The binder covers a largely acidic surface on a glutaredoxin from Kyanoviridae: an exposed β-strand, the loops on either side of it and part of a neighbouring helix. It is a nanobody (VHH), and it meets this surface with its three variable loops, CDR1, CDR2 and CDR3. All structures and changes in binding described here are computed predictions, not measurements.

Target sequence: MEIKAFTTRGCKYCGHLKELFDRADVTYEEVVVSERETDYNMEVFKQQYPEVIGFPHVIIDGESVGGLVEVAKLFLEKGLVSAKKK

Starting nanobody: EVQLVESGGGVVQPGGSLRLSCAASGFDIRYYRLYWYRQAAGIERELIASIGSLGTTDYADSVKGRFTISRDNSENTMYLQMNSLRAEDTGLYYCVKRRTIIRSPRGRKLLHHWGQGTLVTVSS

Predicted structure:
């Protein structure tokens, strides 16, 4: 399973996504999106993913999954994490 | 897995031309700046060219006007056209994907991915 997470500087939910991936004991590539030449270009990102309105955005095995909620649902469905009880 | 495989090196006379290829797998090159480095014997690796996702190119002064970097996103391949080759261009040529950020429960790694290199020899 090959995981890529697009993030931005100041990303609101990127910490929660990291926690979810840590719970699943997975490794992932982070791709920072910005206007810097060393980062993934924001305009190219918007062209590739025109429906995406926020970060993080996650690709798994080459397919867009979505943000934190969509990844959490997928990981629960695949048994990579368990639903927490209070 | 990110892999970069260079090809197209060989022996050529001064003034000749070669075209190097860098076949990438494990990532889509269209979204990244890619780099060519070279290394002559006994010398540090030299950054010689790069090409950004929007097509912006940059060249070291030593190759400017003679080398042209390009990309073919549909074949996931980068190229280096080398013209007017000189003896000092002899060396091992690498393509590089820089600054891959890998995160795991154990922490964060910053990786550069290098190809194996392709040898260019310019001799009379």
């Amino acid at each position: 399973m090959e995981i890529k997470a697009f993030t931005t500087r100041g990303c609101k939910y990127c910490g929660h996504l990291k926690e979810l991936f840590d719970r699943a004991d997975v490794t992932y590539e982070e791709v920072v999106v910005s206007e810097r030449e060393t980062d993934y270009n924001m305009e190219v990102f918007k062209q590739q993913y025109p429906e995406v309105i926020g970060f993080p955005h996650v690709i798994i095995d080459g397919e867009s999954v979505g943000g934190l909620v969509e990844v959490a649902k997928l990981f629960l469905e695949k048994g990579l994490v368990s639903a927490k009880k209070k | 897995e990110v892999q970069l495989v260079e090809s197209g090196g060989g022996v050529v006379q001064p003034g000749g031309s070669l075209r190097l290829s860098c076949a990438a797998s494990g990532f889509d090159i269209r979204y990244y700046r890619l780099y060519w480095y070279r290394q002559a014997a006994g010398i540090e690796r030299e950054l010689i060219a790069s090409i950004g996702s929007l097509g912006t190119t940059d060249y070291a002064d030593s190759v400017k006007g003679r080398f042209t970097i390009s990309r073919d996103n549909s074949e996931n391949t980068m190229y280096l056209q080398m013209n007017s080759l000189r003896a000092e261009d002899t060396g091992l040529y690498y393509c590089v994907k820089r600054r891959t950020i890998i995160r795991s429960p154990r922490g964060r790694k910053l990786l550069h991915h290098w190809g194996q290199g392709t040898l260019v020899t310019v001799s009379s």

Residues are numbered sequentially along each chain, not by an antibody scheme. In the starting model, CDR3 runs along the target strand, making backbone hydrogen bonds to target Y28 and E30. CDR1 and CDR2 cover target E37, Y40, N41, V44 and Q48. Each variant carries mutations in the nanobody and is compared with the reference, meaning the best design so far.

The first variant combines R30S and R33A in CDR1. R30 has no steady target contact, while R33 forms a salt bridge with target E37. Predicted binding is much weaker, and the mutations are dropped. The complex cannot be modelled with confidence, so new contacts are unknown. Removing two positive charges near an acidic surface may contribute, but neither mutation can be blamed alone.

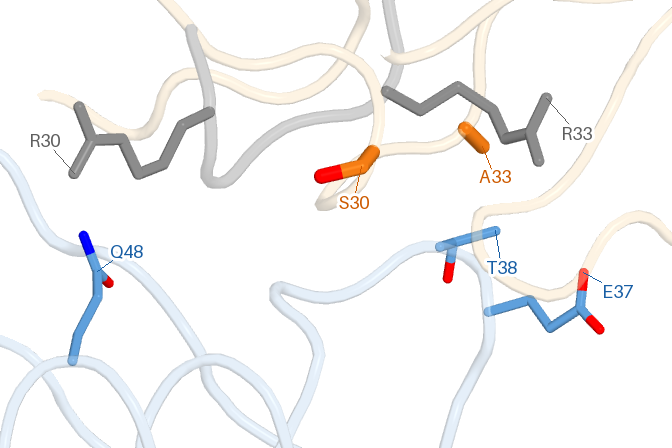
R30S and R33A are shown with target E37, T38 and Q48, with old side chains in gray, new ones in orange and target residues in blue. Throughout, dashed lines are the polar contacts of just the one model drawn; the discussion ignores those that don't recur across predictions.

The next variant pairs G26S in CDR1 with S53T in CDR2. G26 makes no lasting contact, and S53 only grazes target N41 and V44. The pair is predicted to weaken binding greatly and is discarded. No reliable binding geometry emerges. Glycine allows backbone angles that serine disfavors, and threonine adds a branch near the backbone, so either could distort its loop.

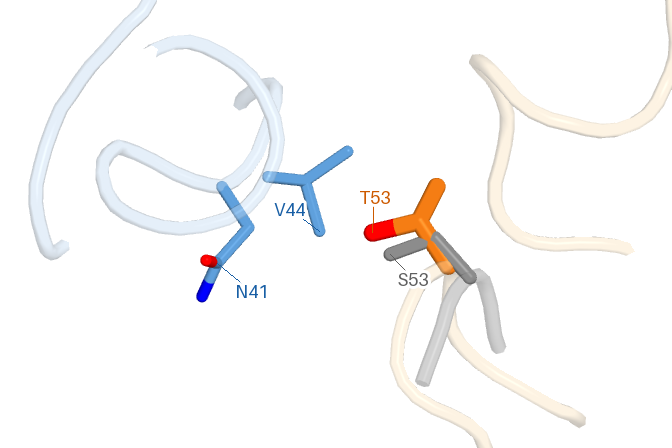
S53T is shown beside target N41 and V44.

R33A is now combined with R103K in CDR3. R33 pairs with target E37, while R103 lies against target Y28 and E30, bonding to the former through its backbone and forming a salt bridge with the latter. This variant is expected to be a far weaker binder, so the reference stands. Its placement is uncertain. Lysine keeps the charge at 103 but lacks arginine's flat guanidinium group, which may suit a site between an aromatic ring and a carboxylate.

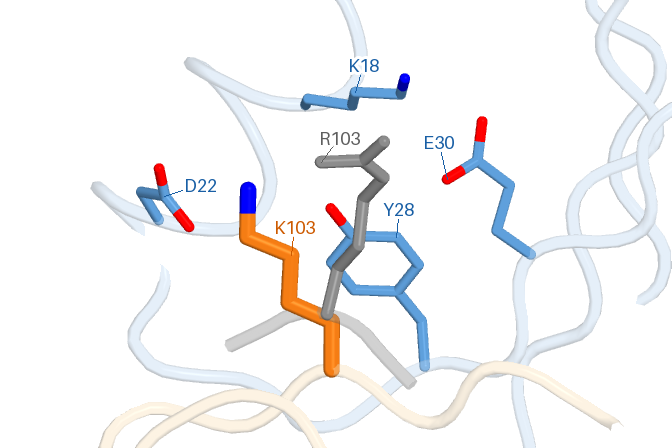
R103K is shown with target K18, D22, Y28 and E30.

I102V and P105G both make CDR3 residues smaller. I102 rests against target E29, and P105 against target D25. The predicted effect is negative, and neither is kept. With no dependable structure, one can only suggest that valine offers less packing surface or that glycine loosens the loop.

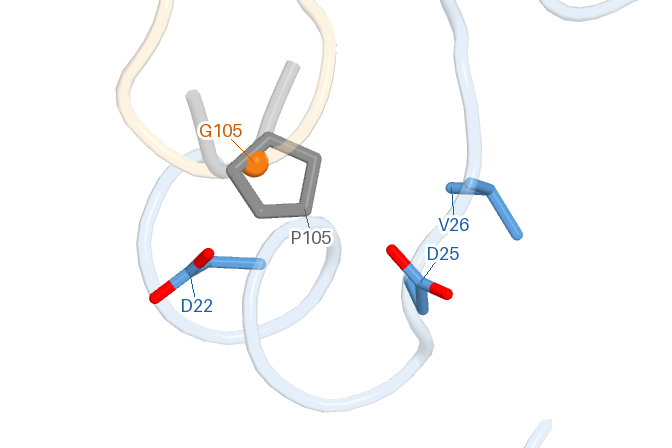
P105G is shown near target D22, D25 and V26.

Another variant joins L54I to R103Y. L54, in CDR2, touches target N41 and V44, and R103 spans target Y28 and E30. The mutations are expected to reduce affinity sharply and are set aside. The model settles on no clear arrangement. Tyrosine cannot supply a salt bridge, a plausible cost, although the altered branching at 54 could also matter.

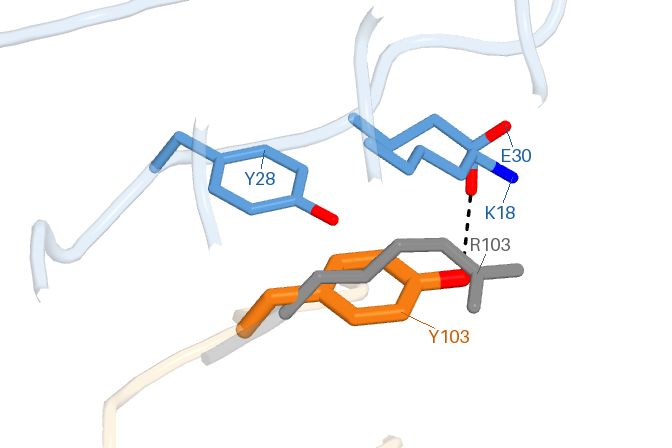
R103Y is shown with target K18, Y28 and E30.

R99V and R103T replace two CDR3 arginines, one brushing target T38 and the other engaging target Y28 and E30. Predicted binding is weaker, leaving the reference in place. The new contacts cannot be assigned, but short, neutral side chains probably complement this acidic surface less well.

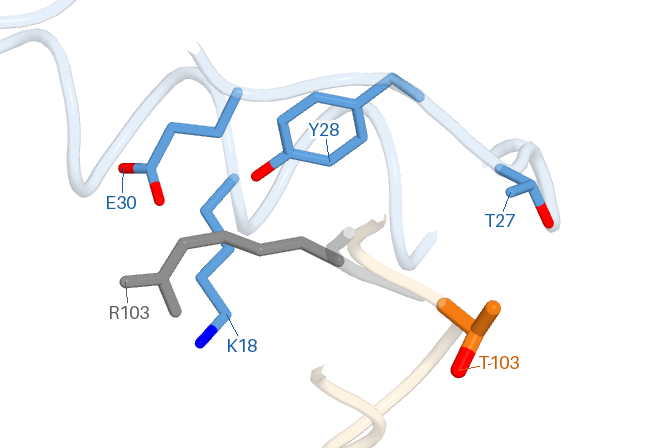
R103T is shown with target K18, T27, Y28 and E30.

R30F comes with I101D. R30 has no regular partner, whereas I101 packs against target E30 and shares a backbone hydrogen bond with it. The predicted effect is strongly negative, and the pair is rejected. No trustworthy complex results. Aspartate would put a negative charge beside target E30, and the repulsion could disrupt the backbone pairing.

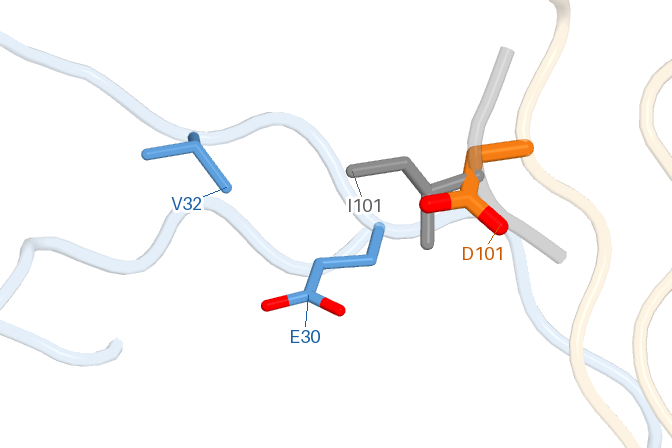
I101D is shown next to target E30 and V32.

Y31I and I102W change CDR1 and CDR3 together. Y31 lies against target Y40, V44 and Q48 and hydrogen-bonds to that glutamine, while I102 contacts target E29. A much weaker binder is expected, so neither mutation is retained. The docking is unresolved. Isoleucine lacks tyrosine's ring and hydroxyl, and tryptophan may be too bulky beside the strand.

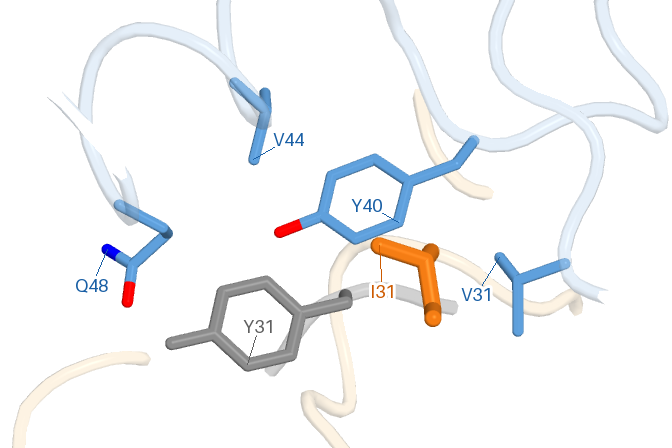
Y31I is shown among target V31, Y40, V44 and Q48.

R33D with R103K again alters the arginines that pair with target E37 and E30, respectively. The combination is predicted to weaken binding severely and is dropped. The model gives no firm contacts, but aspartate at 33 could repel target E37, adding to any cost of lysine at 103.

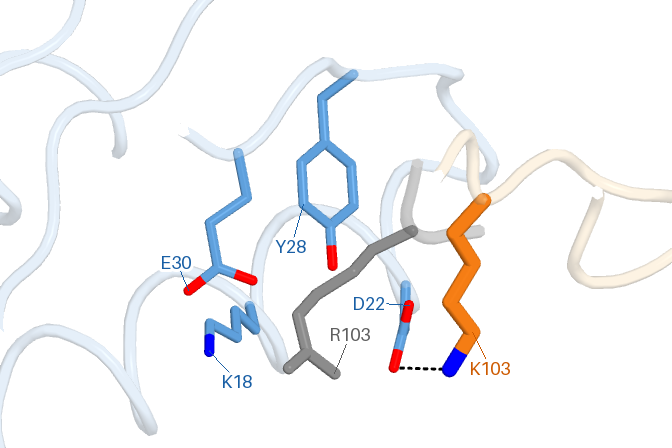
R103K is drawn alongside target K18, D22, Y28 and E30.

I102N and R103L replace adjacent residues that together cover target Y28, E29 and E30. Predicted binding is far weaker, and the reference is unchanged. The nanobody cannot be placed reliably. Asparagine offers less nonpolar surface and leucine has no charge, so both the packing and the salt bridge may be lost.

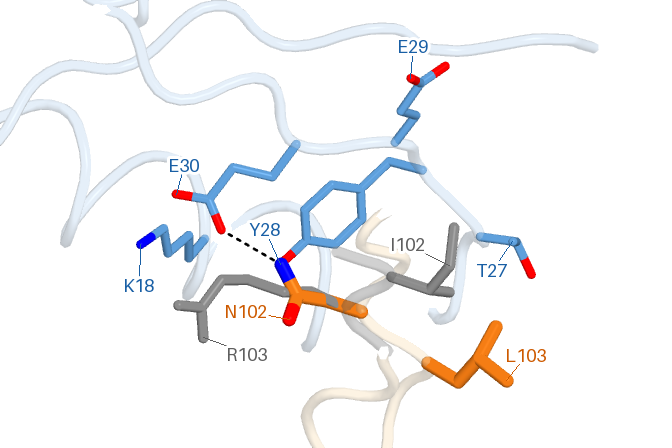
I102N and R103L are shown with target K18, T27, Y28, E29 and E30.

G52S in CDR2 is paired with L111I in CDR3. Neither original residue has a steady target contact. The pair is predicted to strengthen binding, and this variant becomes the reference. S52 now lightly touches target E37, I111 makes no consistent contact, and binder Y31 loses its hydrogen bond to target Q48. Serine may steady CDR2 while offering a hydroxyl to the acidic loop, but such a faint contact does not fully explain the gain, and I111 may contribute.

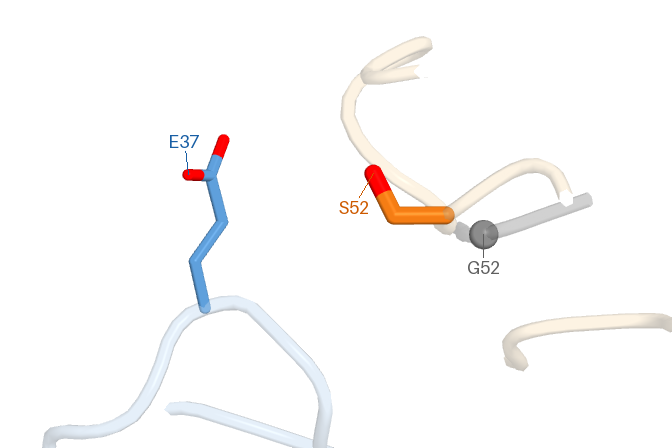
G52S is shown beside target E37.

On this background, I29L and L34M change two hydrophobic CDR1 residues, neither in regular contact with the target. They are expected to enhance affinity, and both are carried into the new reference. L29 and M34 make no steady contact either, so contacts do not explain the result. Altered packing within the nanobody might position CDR1 more favorably.

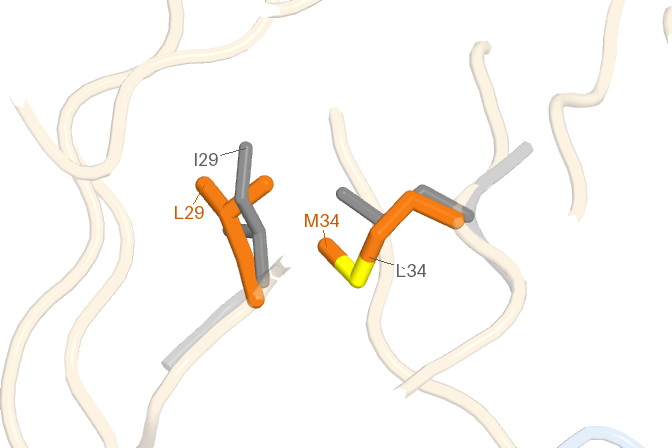
I29L and L34M are shown, with no target residue close enough to be drawn.

R33A is next paired with P105N. In the current reference, R33 lies against target D39 and makes a backbone hydrogen bond to it, in place of its earlier salt bridge. P105 touches target D25. This variant is expected to be a stronger binder and takes over as the reference. A33 sits against target T38, while N105 contacts target D22 and hydrogen-bonds to target D25. In CDR2, S52 gains packing and a hydrogen bond with target E37, and S53 gains a hydrogen bond to the backbone of target D39. Binder Y35 loses its packing and hydrogen bond with target D39, and binder S53 leaves target V44.

Unlike proline, asparagine can donate a hydrogen bond to a carboxylate, and alanine may leave room for CDR2 to engage the target loop. Both earlier variants containing R33A have much weaker predicted binding, but they carry different partner mutations, lack S52 and start from an arginine that makes a salt bridge. The value of alanine here may therefore depend on its context, and its effect cannot be separated from that of N105.

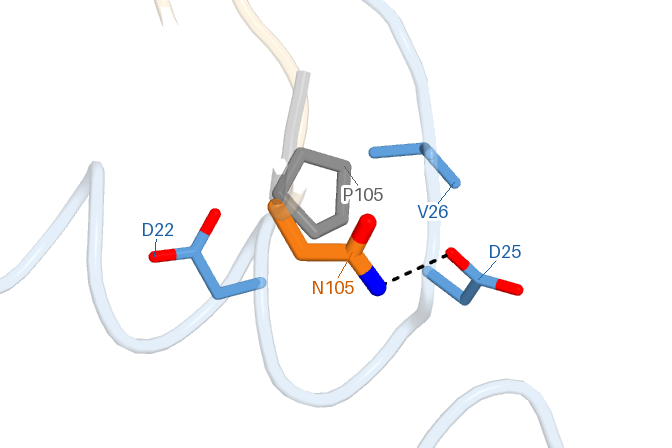
P105N is shown with target D22, D25 and V26.

L54W and I102F introduce two aromatic side chains. L54 now contacts target E37 and N41, and I102 still rests on target E29. The predicted effect is large and negative, so the reference holds. There is no convincing model of the complex, but either ring might crowd a site that accommodates a smaller aliphatic residue.

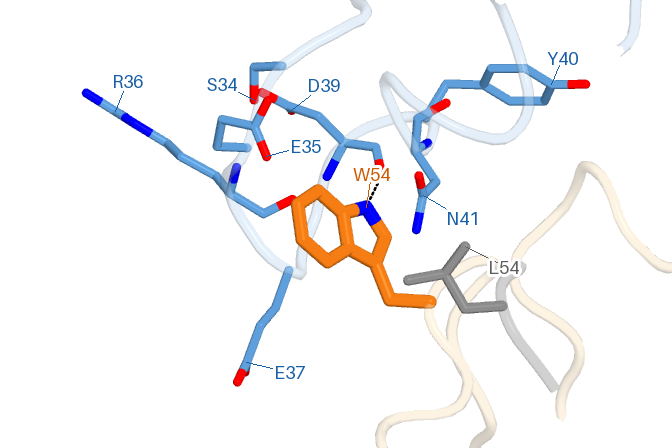
L54W is shown with target S34, E35, R36, E37, D39, Y40 and N41.

I102V and R103K are conservative mutations in the residues covering target Y28, E29 and E30. They are expected to reduce affinity greatly and are not kept. The bound arrangement is uncertain. Since hydrophobicity and charge are both preserved, side-chain shape probably matters at one or both positions.

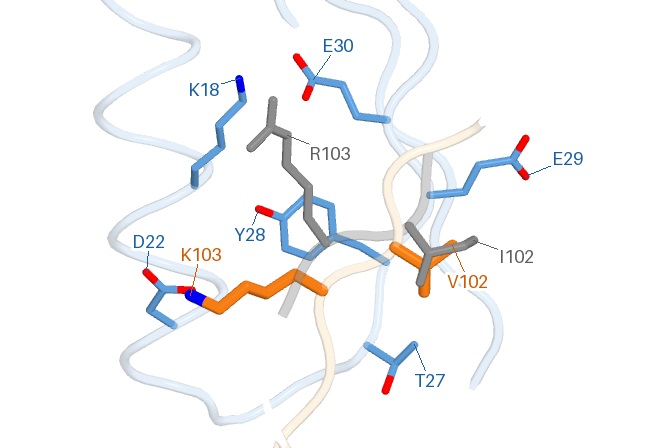
I102V and R103K are shown with target K18, D22, T27, Y28, E29 and E30.

A33D is combined with S52Y. A33 touches target T38, and S52 both packs against and hydrogen-bonds to target E37. Predicted binding is much weaker, and the pair is discarded. Neither D33 nor Y52 keeps a steady contact. Binder S53 loses its hydrogen bond to target D39, binder L54 shifts from target E37 to V44, and binder Y31 parts from target Y40. Binder R98 gains contacts with target T38 and D39, apparently too little to compensate. Charge repulsion at 33, bulk at 52 or both may push the acidic loop away.

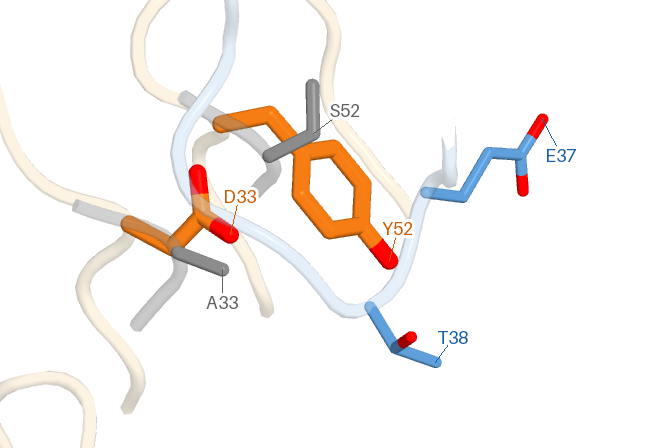
A33D and S52Y are shown with target E37 and T38.

I101N and S104L alter the CDR3 segment along the strand. I101 contacts target E30 through packing and a backbone hydrogen bond, and S104 lies against target T27. This variant is expected to be a far weaker binder and is rejected. Its contacts cannot be established. Asparagine may pack less well than isoleucine, and leucine may not fit the space that serine occupies.

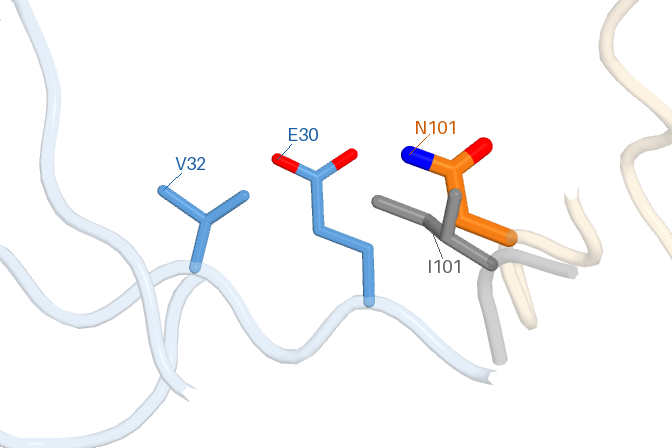
I101N is shown next to target E30 and V32.

The best design of the series carries I29L, R33A, L34M, G52S, P105N and L111I. Its predicted binding is much stronger than that of the starting nanobody, and its interface is modelled with confidence.

Final nanobody: EVQLVESGGGVVQPGGSLRLSCAASGFDLRYYAMYWYRQAAGIERELIASISSLGTTDYADSVKGRFTISRDNSENTMYLQMNSLRAEDTGLYYCVKRRTIIRSNRGRKLIHHWGQGTLVTVSS

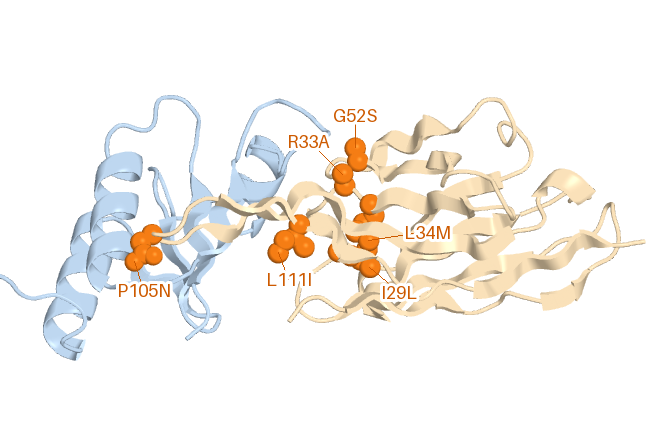
The whole final complex is shown with the target in pale blue, the binder in pale orange and the side chains that differ from the start as orange spheres.

Against this target, the predictions favor a CDR3 that pairs with the exposed strand, with the backbones of binder I101 and R103 bonded to target E30 and Y28. They favor isoleucine at 101 and 102, and arginine at 103 for its salt bridge to target E30. Every variant altering one of these three has weaker predicted binding, although none changes a single residue alone. Small polar residues flank them: binder T100 against target E29, S104 against target T27, and N105 against target D22 and D25.

At the target's E37–D39 loop, the favored residues are compact and uncharged, with alanine at binder position 33 and hydrogen bonds from binder S52, S53 and T56. Beside them, binder L54 supplies aliphatic packing, the ring of binder Y31 covers target Y40, V44 and Q48, and binder Y32 also meets target Y40. The predictions argue against negative charge at 33 or 101 and against bulkier side chains at 52, 54, 102 or 104. Acidic as this surface is, they favor one well-placed arginine supported by close packing and neutral hydrogen-bond donors.